Researcher: The target is the uncharacterized Escherichia coli protein YfcL: MIAEFESRILALIDGMVDHASDDELFASGYLRGHLTLAIAELESGDDHSAQAVHTTVSQSLEKAIGAGELSPRDQALVTDMWENLFQQASQQ

The starting nanobody is: QLQLVESGGGLVQAGGSMRLSCAASGTISGSLMGWHRQAPGKQRELVAKIFGGATAYDDSVKGRFTISRDNTKNTVYLQMNSLKVEDTAVYYCAAITRSSDYKTYWGQGTQVTVSS

The predicted pose of the binder on its target:
Amino acid sequence: MIAEFESRILALIDGMVDHASDDELFASGYLRGHLTLAIAELESGDDHSAQAVHTTVSQSLEKAIGAGELSPRDQALVTDMWENLFQQASQQ
Amino acid sequence: QLQLVESGGGLVQAGGSMRLSCAASGTISGSLMGWHRQAPGKQRELVAKIFGGATAYDDSVKGRFTISRDNTKNTVYLQMNSLKVEDTAVYYCAAITRSSDYKTYWGQGTQVTVSS
Repeated sequence: MIAEFESRILALIDGMVDHASDDELFASGYLRGHLTLAIAELESGDDHSAQAVHTTVSQSLEKAIGAGELSPRDQALVTDMWENLFQQASQQ
Repeated sequence: QLQLVESGGGLVQAGGSMRLSCAASGTISGSLMGWHRQAPGKQRELVAKIFGGATAYDDSVKGRFTISRDNTKNTVYLQMNSLKVEDTAVYYCAAITRSSDYKTYWGQGTQVTVSS
């Protein structure tokens, strides 16, 4: 279920923000927004797989980066955190 | 260039509640916002911080304090419940921009005094 997958990712985020560095808090809050938007988009469609979540969130991030929303340092931070969270949520 | 003005401080009895506000002169949606405090003779310390929907708290206030923000009003709040004498300090609002350069902006502070 897409909702269960979202919940796993959000739980991982909530676990890391306890004592989070400023970078970690920023990246987790930034990703939370993109994840929420991606899940809303996917709920209206036919593909509710984990891979669809990965693709949709990754495309949303690429669009924001192309629009100049993030410094190069923050781009790496957010992208690395997203891949790590996705891998962890997928292993459950 | 971003100016931050704290308000809502004052005297409160232990066990009481108080809400601090921090009004920003401009957009805060792209900034990491936080509350810090400095008790007499001590270093300024982090109390709470927020970006987007993510929040973090110092262990000493977790479960008692809640940070929130209203981006449409460019305002950050700190709801303080179950106040202790040890919470007595000057409370400062901070903003860290994350756009082209990581500047930290500070307010002038608001005094919170918790009496027993």

Modeller: All structures and binding outcomes here are computed predictions, with no measurements behind them.

Researcher: Numbering sequentially along each chain, the first mutant has G52R and G53E in the binder's CDR2. True or false: they change binding very little.

Modeller: True, predicted binding is about the same. G52 has no stable partner, while R52 rests against target Y30. G53 grazes target R32, and E53 meets it more fully. The added contact brings no clear benefit, so the starting design stays.

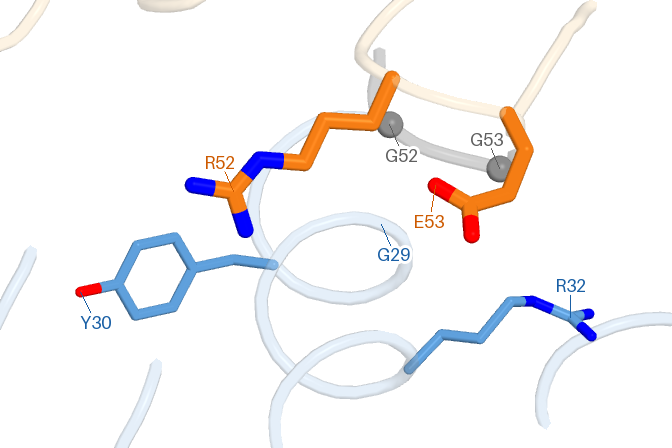
G52R and G53E near target G29, Y30 and R32, with old side chains gray, new ones orange and target residues blue. In every panel, a dashed line is a polar contact in that particular model; the description keeps to bonds found in a majority of the models.

Researcher: Do A54L and T55I, also in CDR2, improve affinity?

Modeller: Yes, predicted affinity improves. A54 reaches only target L25, whereas leucine spreads across I13, V17, L25, S28, G29 and R32 on the target's helices. Position 55 stays peripheral, brushing target V17 and L25 as threonine and just V17 as isoleucine. Covering more nonpolar surface may explain the gain, though neither edit is tested alone. Both carry forward.

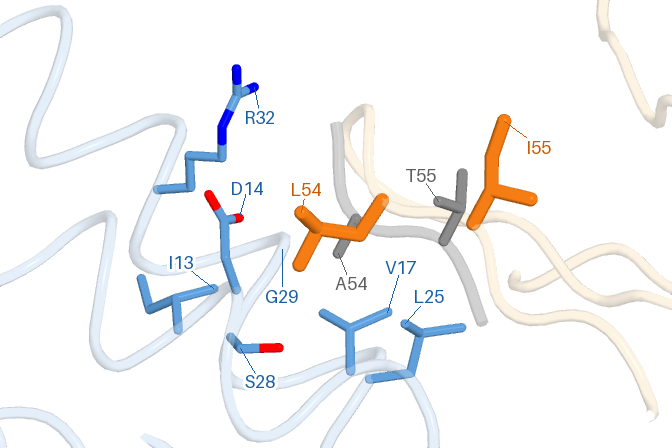
A54L and T55I with target I13, V17, L25, S28, G29 and R32.

Researcher: Does R98M in CDR3 make it bind better?

Modeller: No, it is predicted to bind far worse than the best design so far. R98 forms salt bridges with target D23 and D74 and lies against F26, despite the like charge of target R73 nearby. With methionine, the binder has no reliable placement, probably because a neutral side chain cannot pair with those aspartates.

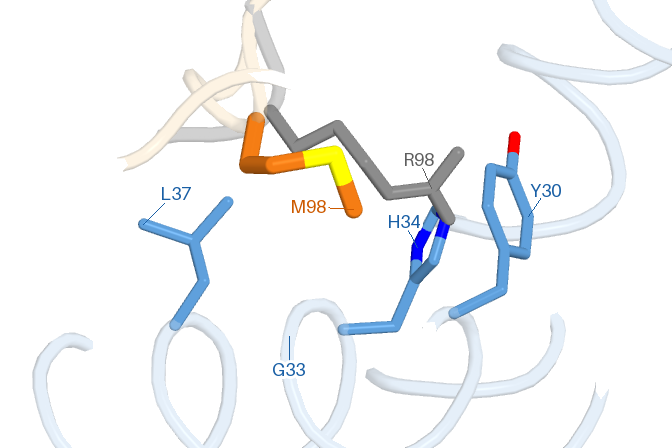
R98M, with the old binder overlaid on the new pose, near target Y30, G33, H34 and L37.

Researcher: Is the CDR2 mutant F51V worse than the best design so far?

Modeller: Yes, far worse in the prediction. The F51 ring covers target F26, G29 and Y30, and the mutant's binding position is uncertain. Valine is hydrophobic too, but presumably too short to fill the space over the glycine and reach the aromatic rings.

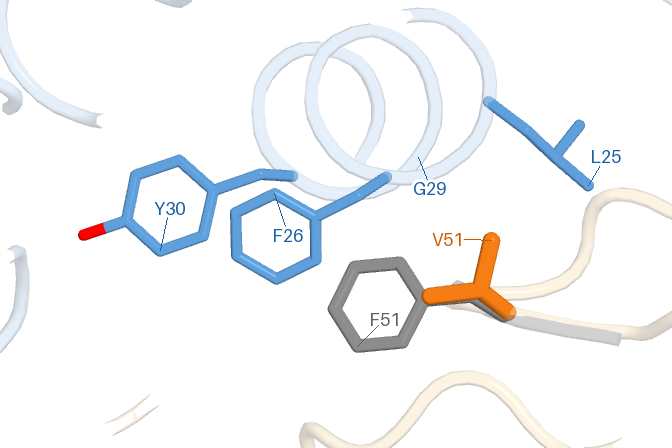
F51V beside target L25, F26, G29 and Y30.

Researcher: True or false: A56F in CDR2 makes little difference.

Modeller: False, modelled binding deteriorates sharply. A56 sits against target V17, and with phenylalanine no convincing complex emerges. The ring may be too bulky for a spot where alanine already reaches the target.

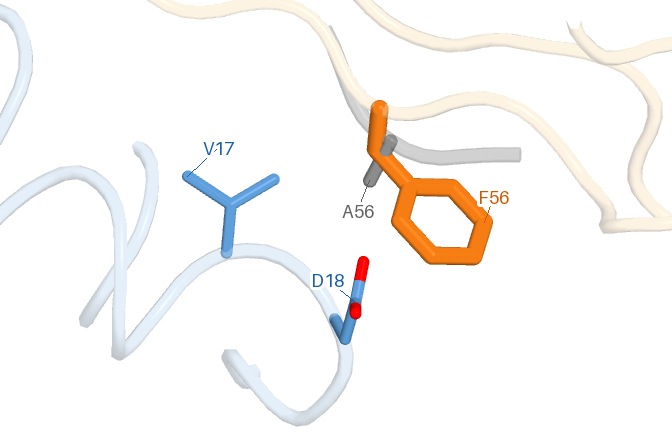
A56F beside target V17 and D18.

Researcher: Can you tell me whether K49L with G52T, both in CDR2, improves affinity?

Modeller: It does not; expected affinity drops steeply. K49 makes a salt bridge with target D22, hydrogen-bonds to the backbone of A20 and leans on L25. G52 only skims target G29 and R32. The mutant cannot be placed reliably. Losing the lysine's polar bonds is a plausible cause, but this pair cannot separate the edits.

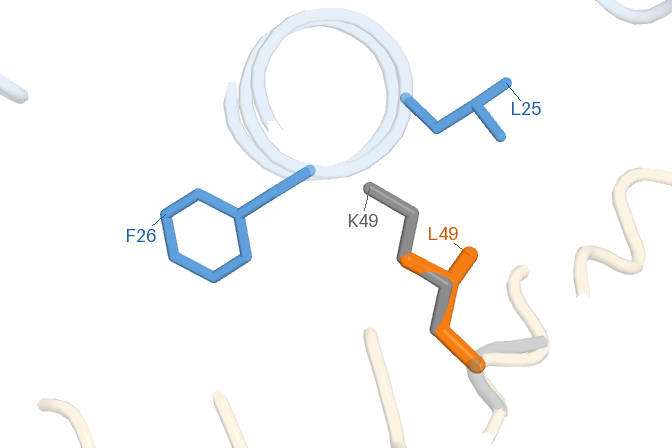
K49L, with the old binder overlaid on the new pose, near target L25 and F26.

Researcher: Do I50G in CDR2 and R98N in CDR3 give better binding?

Modeller: No, predicted binding is far worse, and the new contacts are uncertain. I50 has only a glancing contact with target L25, though glycine could loosen the binder's own structure. Asparagine is shorter than arginine and uncharged, so it cannot replace the salt bridges to target D23 and D74. Either edit could contribute.

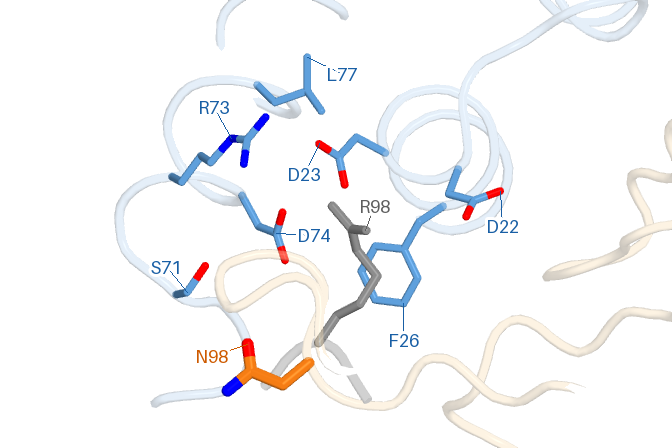
R98N among target D22, D23, F26, S71, R73, D74 and L77.

Researcher: Is K49L alone worse than the best design so far?

Modeller: Yes, it is computed to be far worse, again without a dependable pose. This edit is therefore damaging even without G52T. Leucine offers nonpolar bulk but no charged tip, which suggests that lysine's bonds to target D22 and A20 matter.

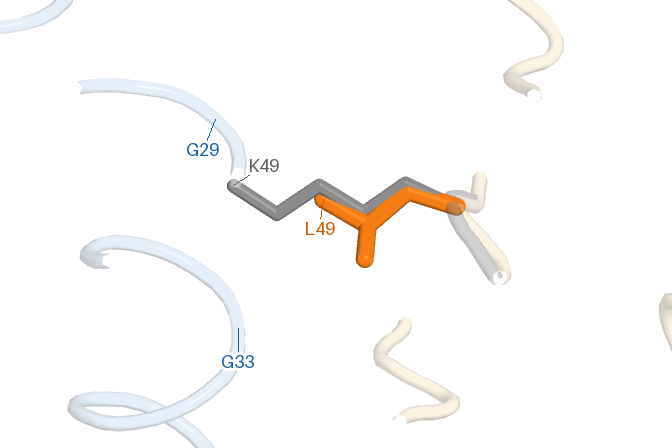
K49L, with the old binder overlaid on the new pose, near target G29 and G33.

Researcher: True or false: I50M in CDR2 leaves binding nearly unchanged.

Modeller: False, predicted binding improves. Isoleucine and methionine both just graze target L25, so the contacts do not explain the gain. I50M joins A54L and T55I in the best design so far.

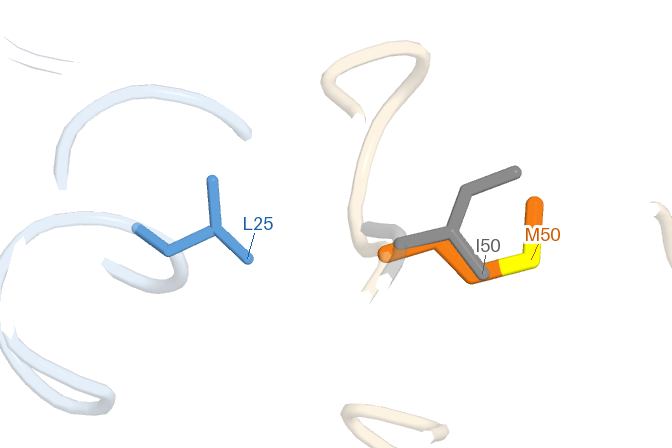
I50M beside target L25.

Researcher: Does affinity improve with I96R and S99M in CDR3?

Modeller: No, modelled affinity drops slightly. I96 touches target D22, and arginine adds a salt bridge there and contact with target F26. S99 brushes target S71, while methionine finds no lasting partner.

Elsewhere, binder R98 gains contact with target Y30 and a hydrogen bond to the E69 backbone, and the binder's G52 backbone bonds to target R32. However, R98 loses its salt bridge to target D23, F51 loses target Y30, and A56 loses target V17. The new interactions seem to come at the expense of established ones, and neither edit is kept.

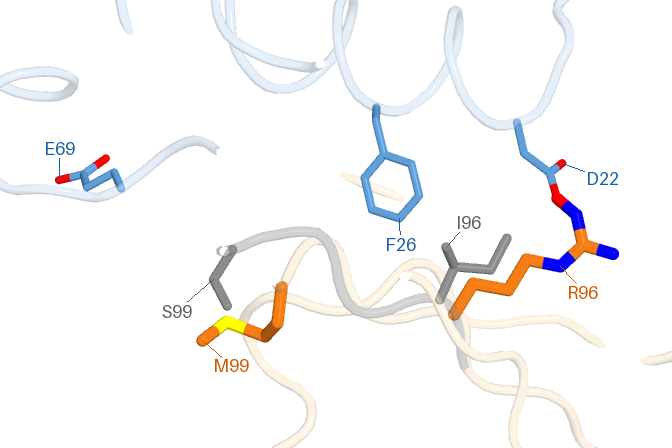
I96R and S99M with target D22, F26 and E69.

Researcher: Do L54A in CDR2 and S99G in CDR3 strengthen binding?

Modeller: No, predicted binding stays about the same. Alanine retains only target L25 and S28 from leucine's broad patch. Glycine lightly touches target D74 as well as the S71 that serine brushes. Binder Y102 gains a hydrogen bond to target S71, while A56 and I96 lose target V17 and D22, respectively. Either leucine matters less than its contacts suggest, or glycine offsets its loss. The best design so far is unchanged.

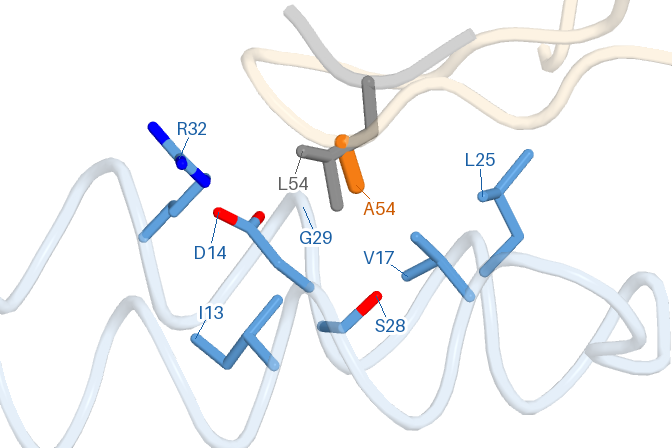
L54A with target I13, V17, L25, S28, G29 and R32.

Researcher: Is the mutant with A56Y in CDR2 and R98L in CDR3 a weaker binder?

Modeller: Yes, it is predicted to be far weaker, with no trustworthy placement. Tyrosine may crowd target V17, where alanine fits, and leucine cannot form arginine's salt bridges to target D23 and D74. Their shares of the loss are unknown.

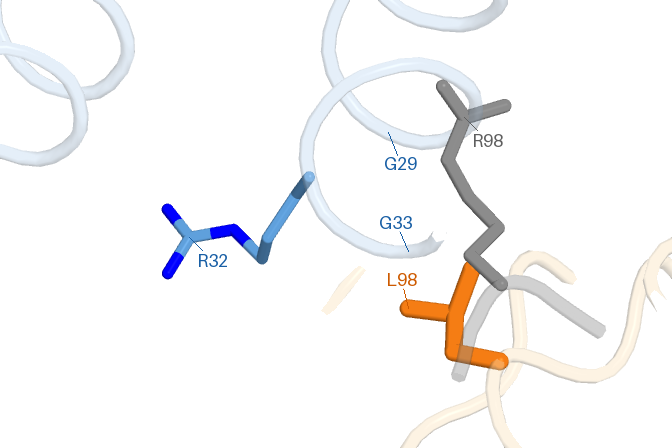
R98L, with the old binder overlaid on the new pose, near target G29, R32 and G33.

Researcher: True or false: M50F in CDR2 changes binding very little.

Modeller: True, computed binding is similar. Phenylalanine, like methionine, only skims target L25. Binder Y102 gains a hydrogen bond to target S71, while F51 loses contact with target G29 and Y30. These shifts may balance out, and M50 stays.

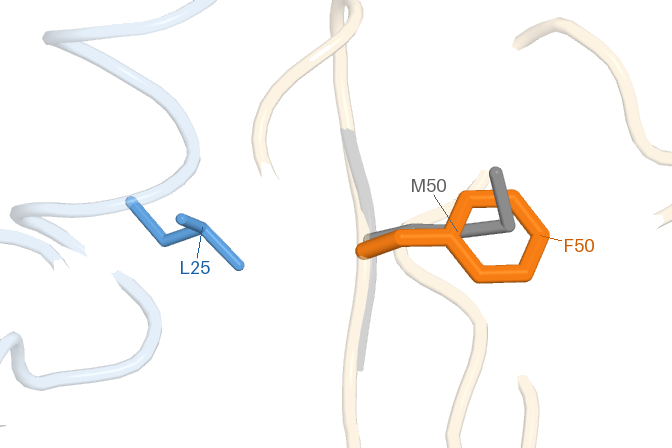
M50F beside target L25.

Researcher: Would L54Y in CDR2 with R98Y in CDR3 improve affinity?

Modeller: No, expected affinity falls a long way, and the binder's position becomes uncertain. Tyrosine at 54 may fit poorly where leucine lies among target I13, V17 and L25. At 98 it removes the charge facing target D23 and D74. That could suffice, so L54Y cannot be judged separately.

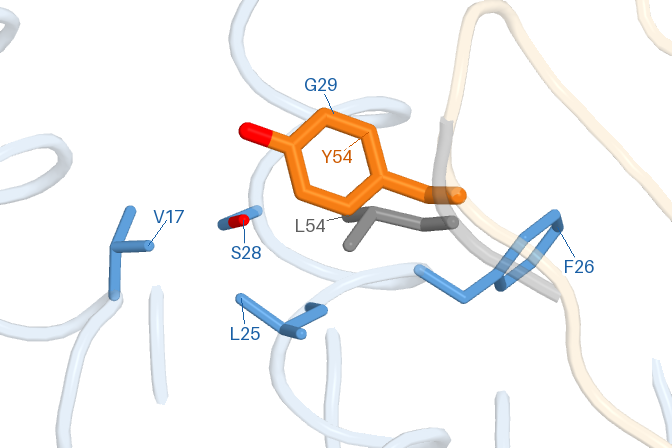
L54Y, with the old binder overlaid on the new pose, near target V17, L25, F26, S28 and G29.

Researcher: Does A56Y paired with R98K make it bind better?

Modeller: No, it is modelled to bind far worse, without a well-defined complex. Lysine keeps the positive charge but may not span target D23 and D74 as arginine's broad tip does. Yet tyrosine again replaces the small alanine beside target V17, so this does not show whether lysine alone is tolerated.

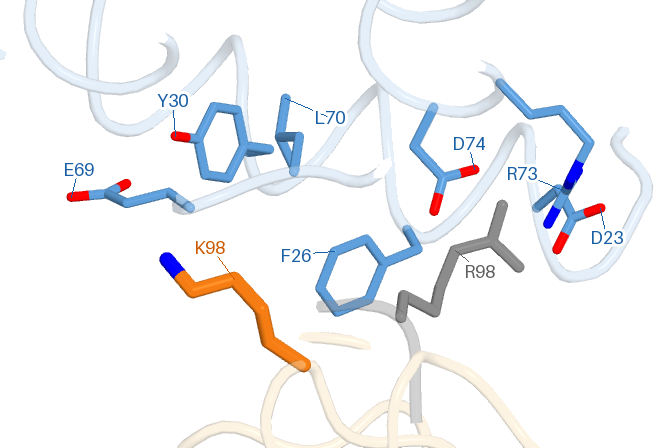
R98K among target D23, F26, Y30, E69, R73 and D74.

Researcher: Is A56V in CDR2 with S99G in CDR3 worse than the best design so far?

Modeller: No, it is predicted to bind better. Valine keeps alanine's contact with target V17 and adds L25, which binder L54 gives up. Where serine only brushes target S71, glycine forms a backbone-to-backbone hydrogen bond. Valine plausibly fills a space too tight for a ring, and glycine may let the loop settle closer. That bond is absent when S99G accompanies L54A, however, and neither edit earns the credit alone. Both are kept.

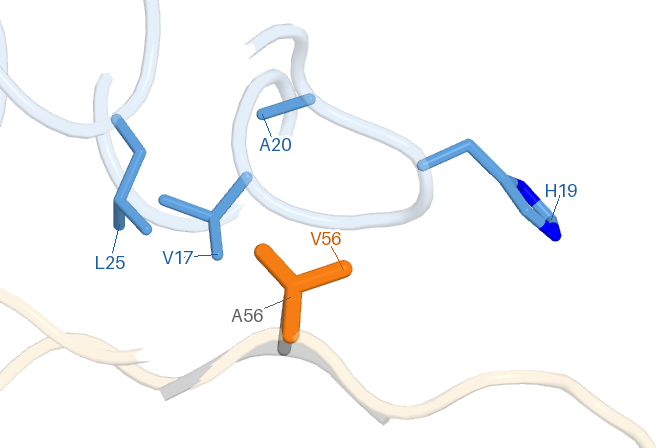
A56V with target V17, H19, A20 and L25.

Researcher: Which design is best overall?

Modeller: The one carrying I50M, A54L, T55I, A56V and S99G. It is predicted to bind far better than the start, with moderate confidence in its interface.

Its sequence is: QLQLVESGGGLVQAGGSMRLSCAASGTISGSLMGWHRQAPGKQRELVAKMFGGLIVYDDSVKGRFTISRDNTKNTVYLQMNSLKVEDTAVYYCAAITRGSDYKTYWGQGTQVTVSS

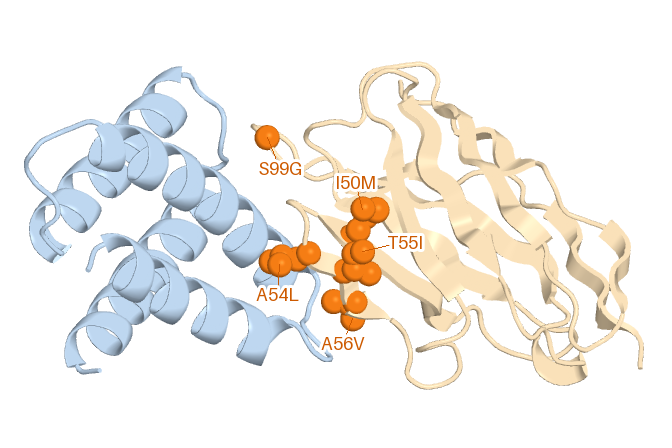
The whole final complex, with the target pale blue, the binder pale orange and side chains that differ from the start as orange spheres.

Researcher: What does this target want from a binder?

Modeller: The predictions favor a hydrophobic CDR2 patch flanked by positive charges. Single edits give the clearest support to lysine at binder position 49, facing target D22 and A20, arginine at 98, bridging target D23 and D74, and phenylalanine at 51, covering target L25, F26, G29 and Y30.

They also favor methionine at 50, for unclear reasons, with phenylalanine about equal. Paired edits support, less firmly, leucine at 54 with isoleucine at 55, a compact valine at 56 against target V17 and L25, and glycine at 99 beside target S71. Binder L32 meets target D22 and L25, and framework D59 and K62 meet target H19 and D18, though none of these is varied.

The predictions argue against removing the charge at 49 or 98, shrinking the ring at 51, putting an aromatic side chain at 56, or adding contacts that displace the existing salt bridges.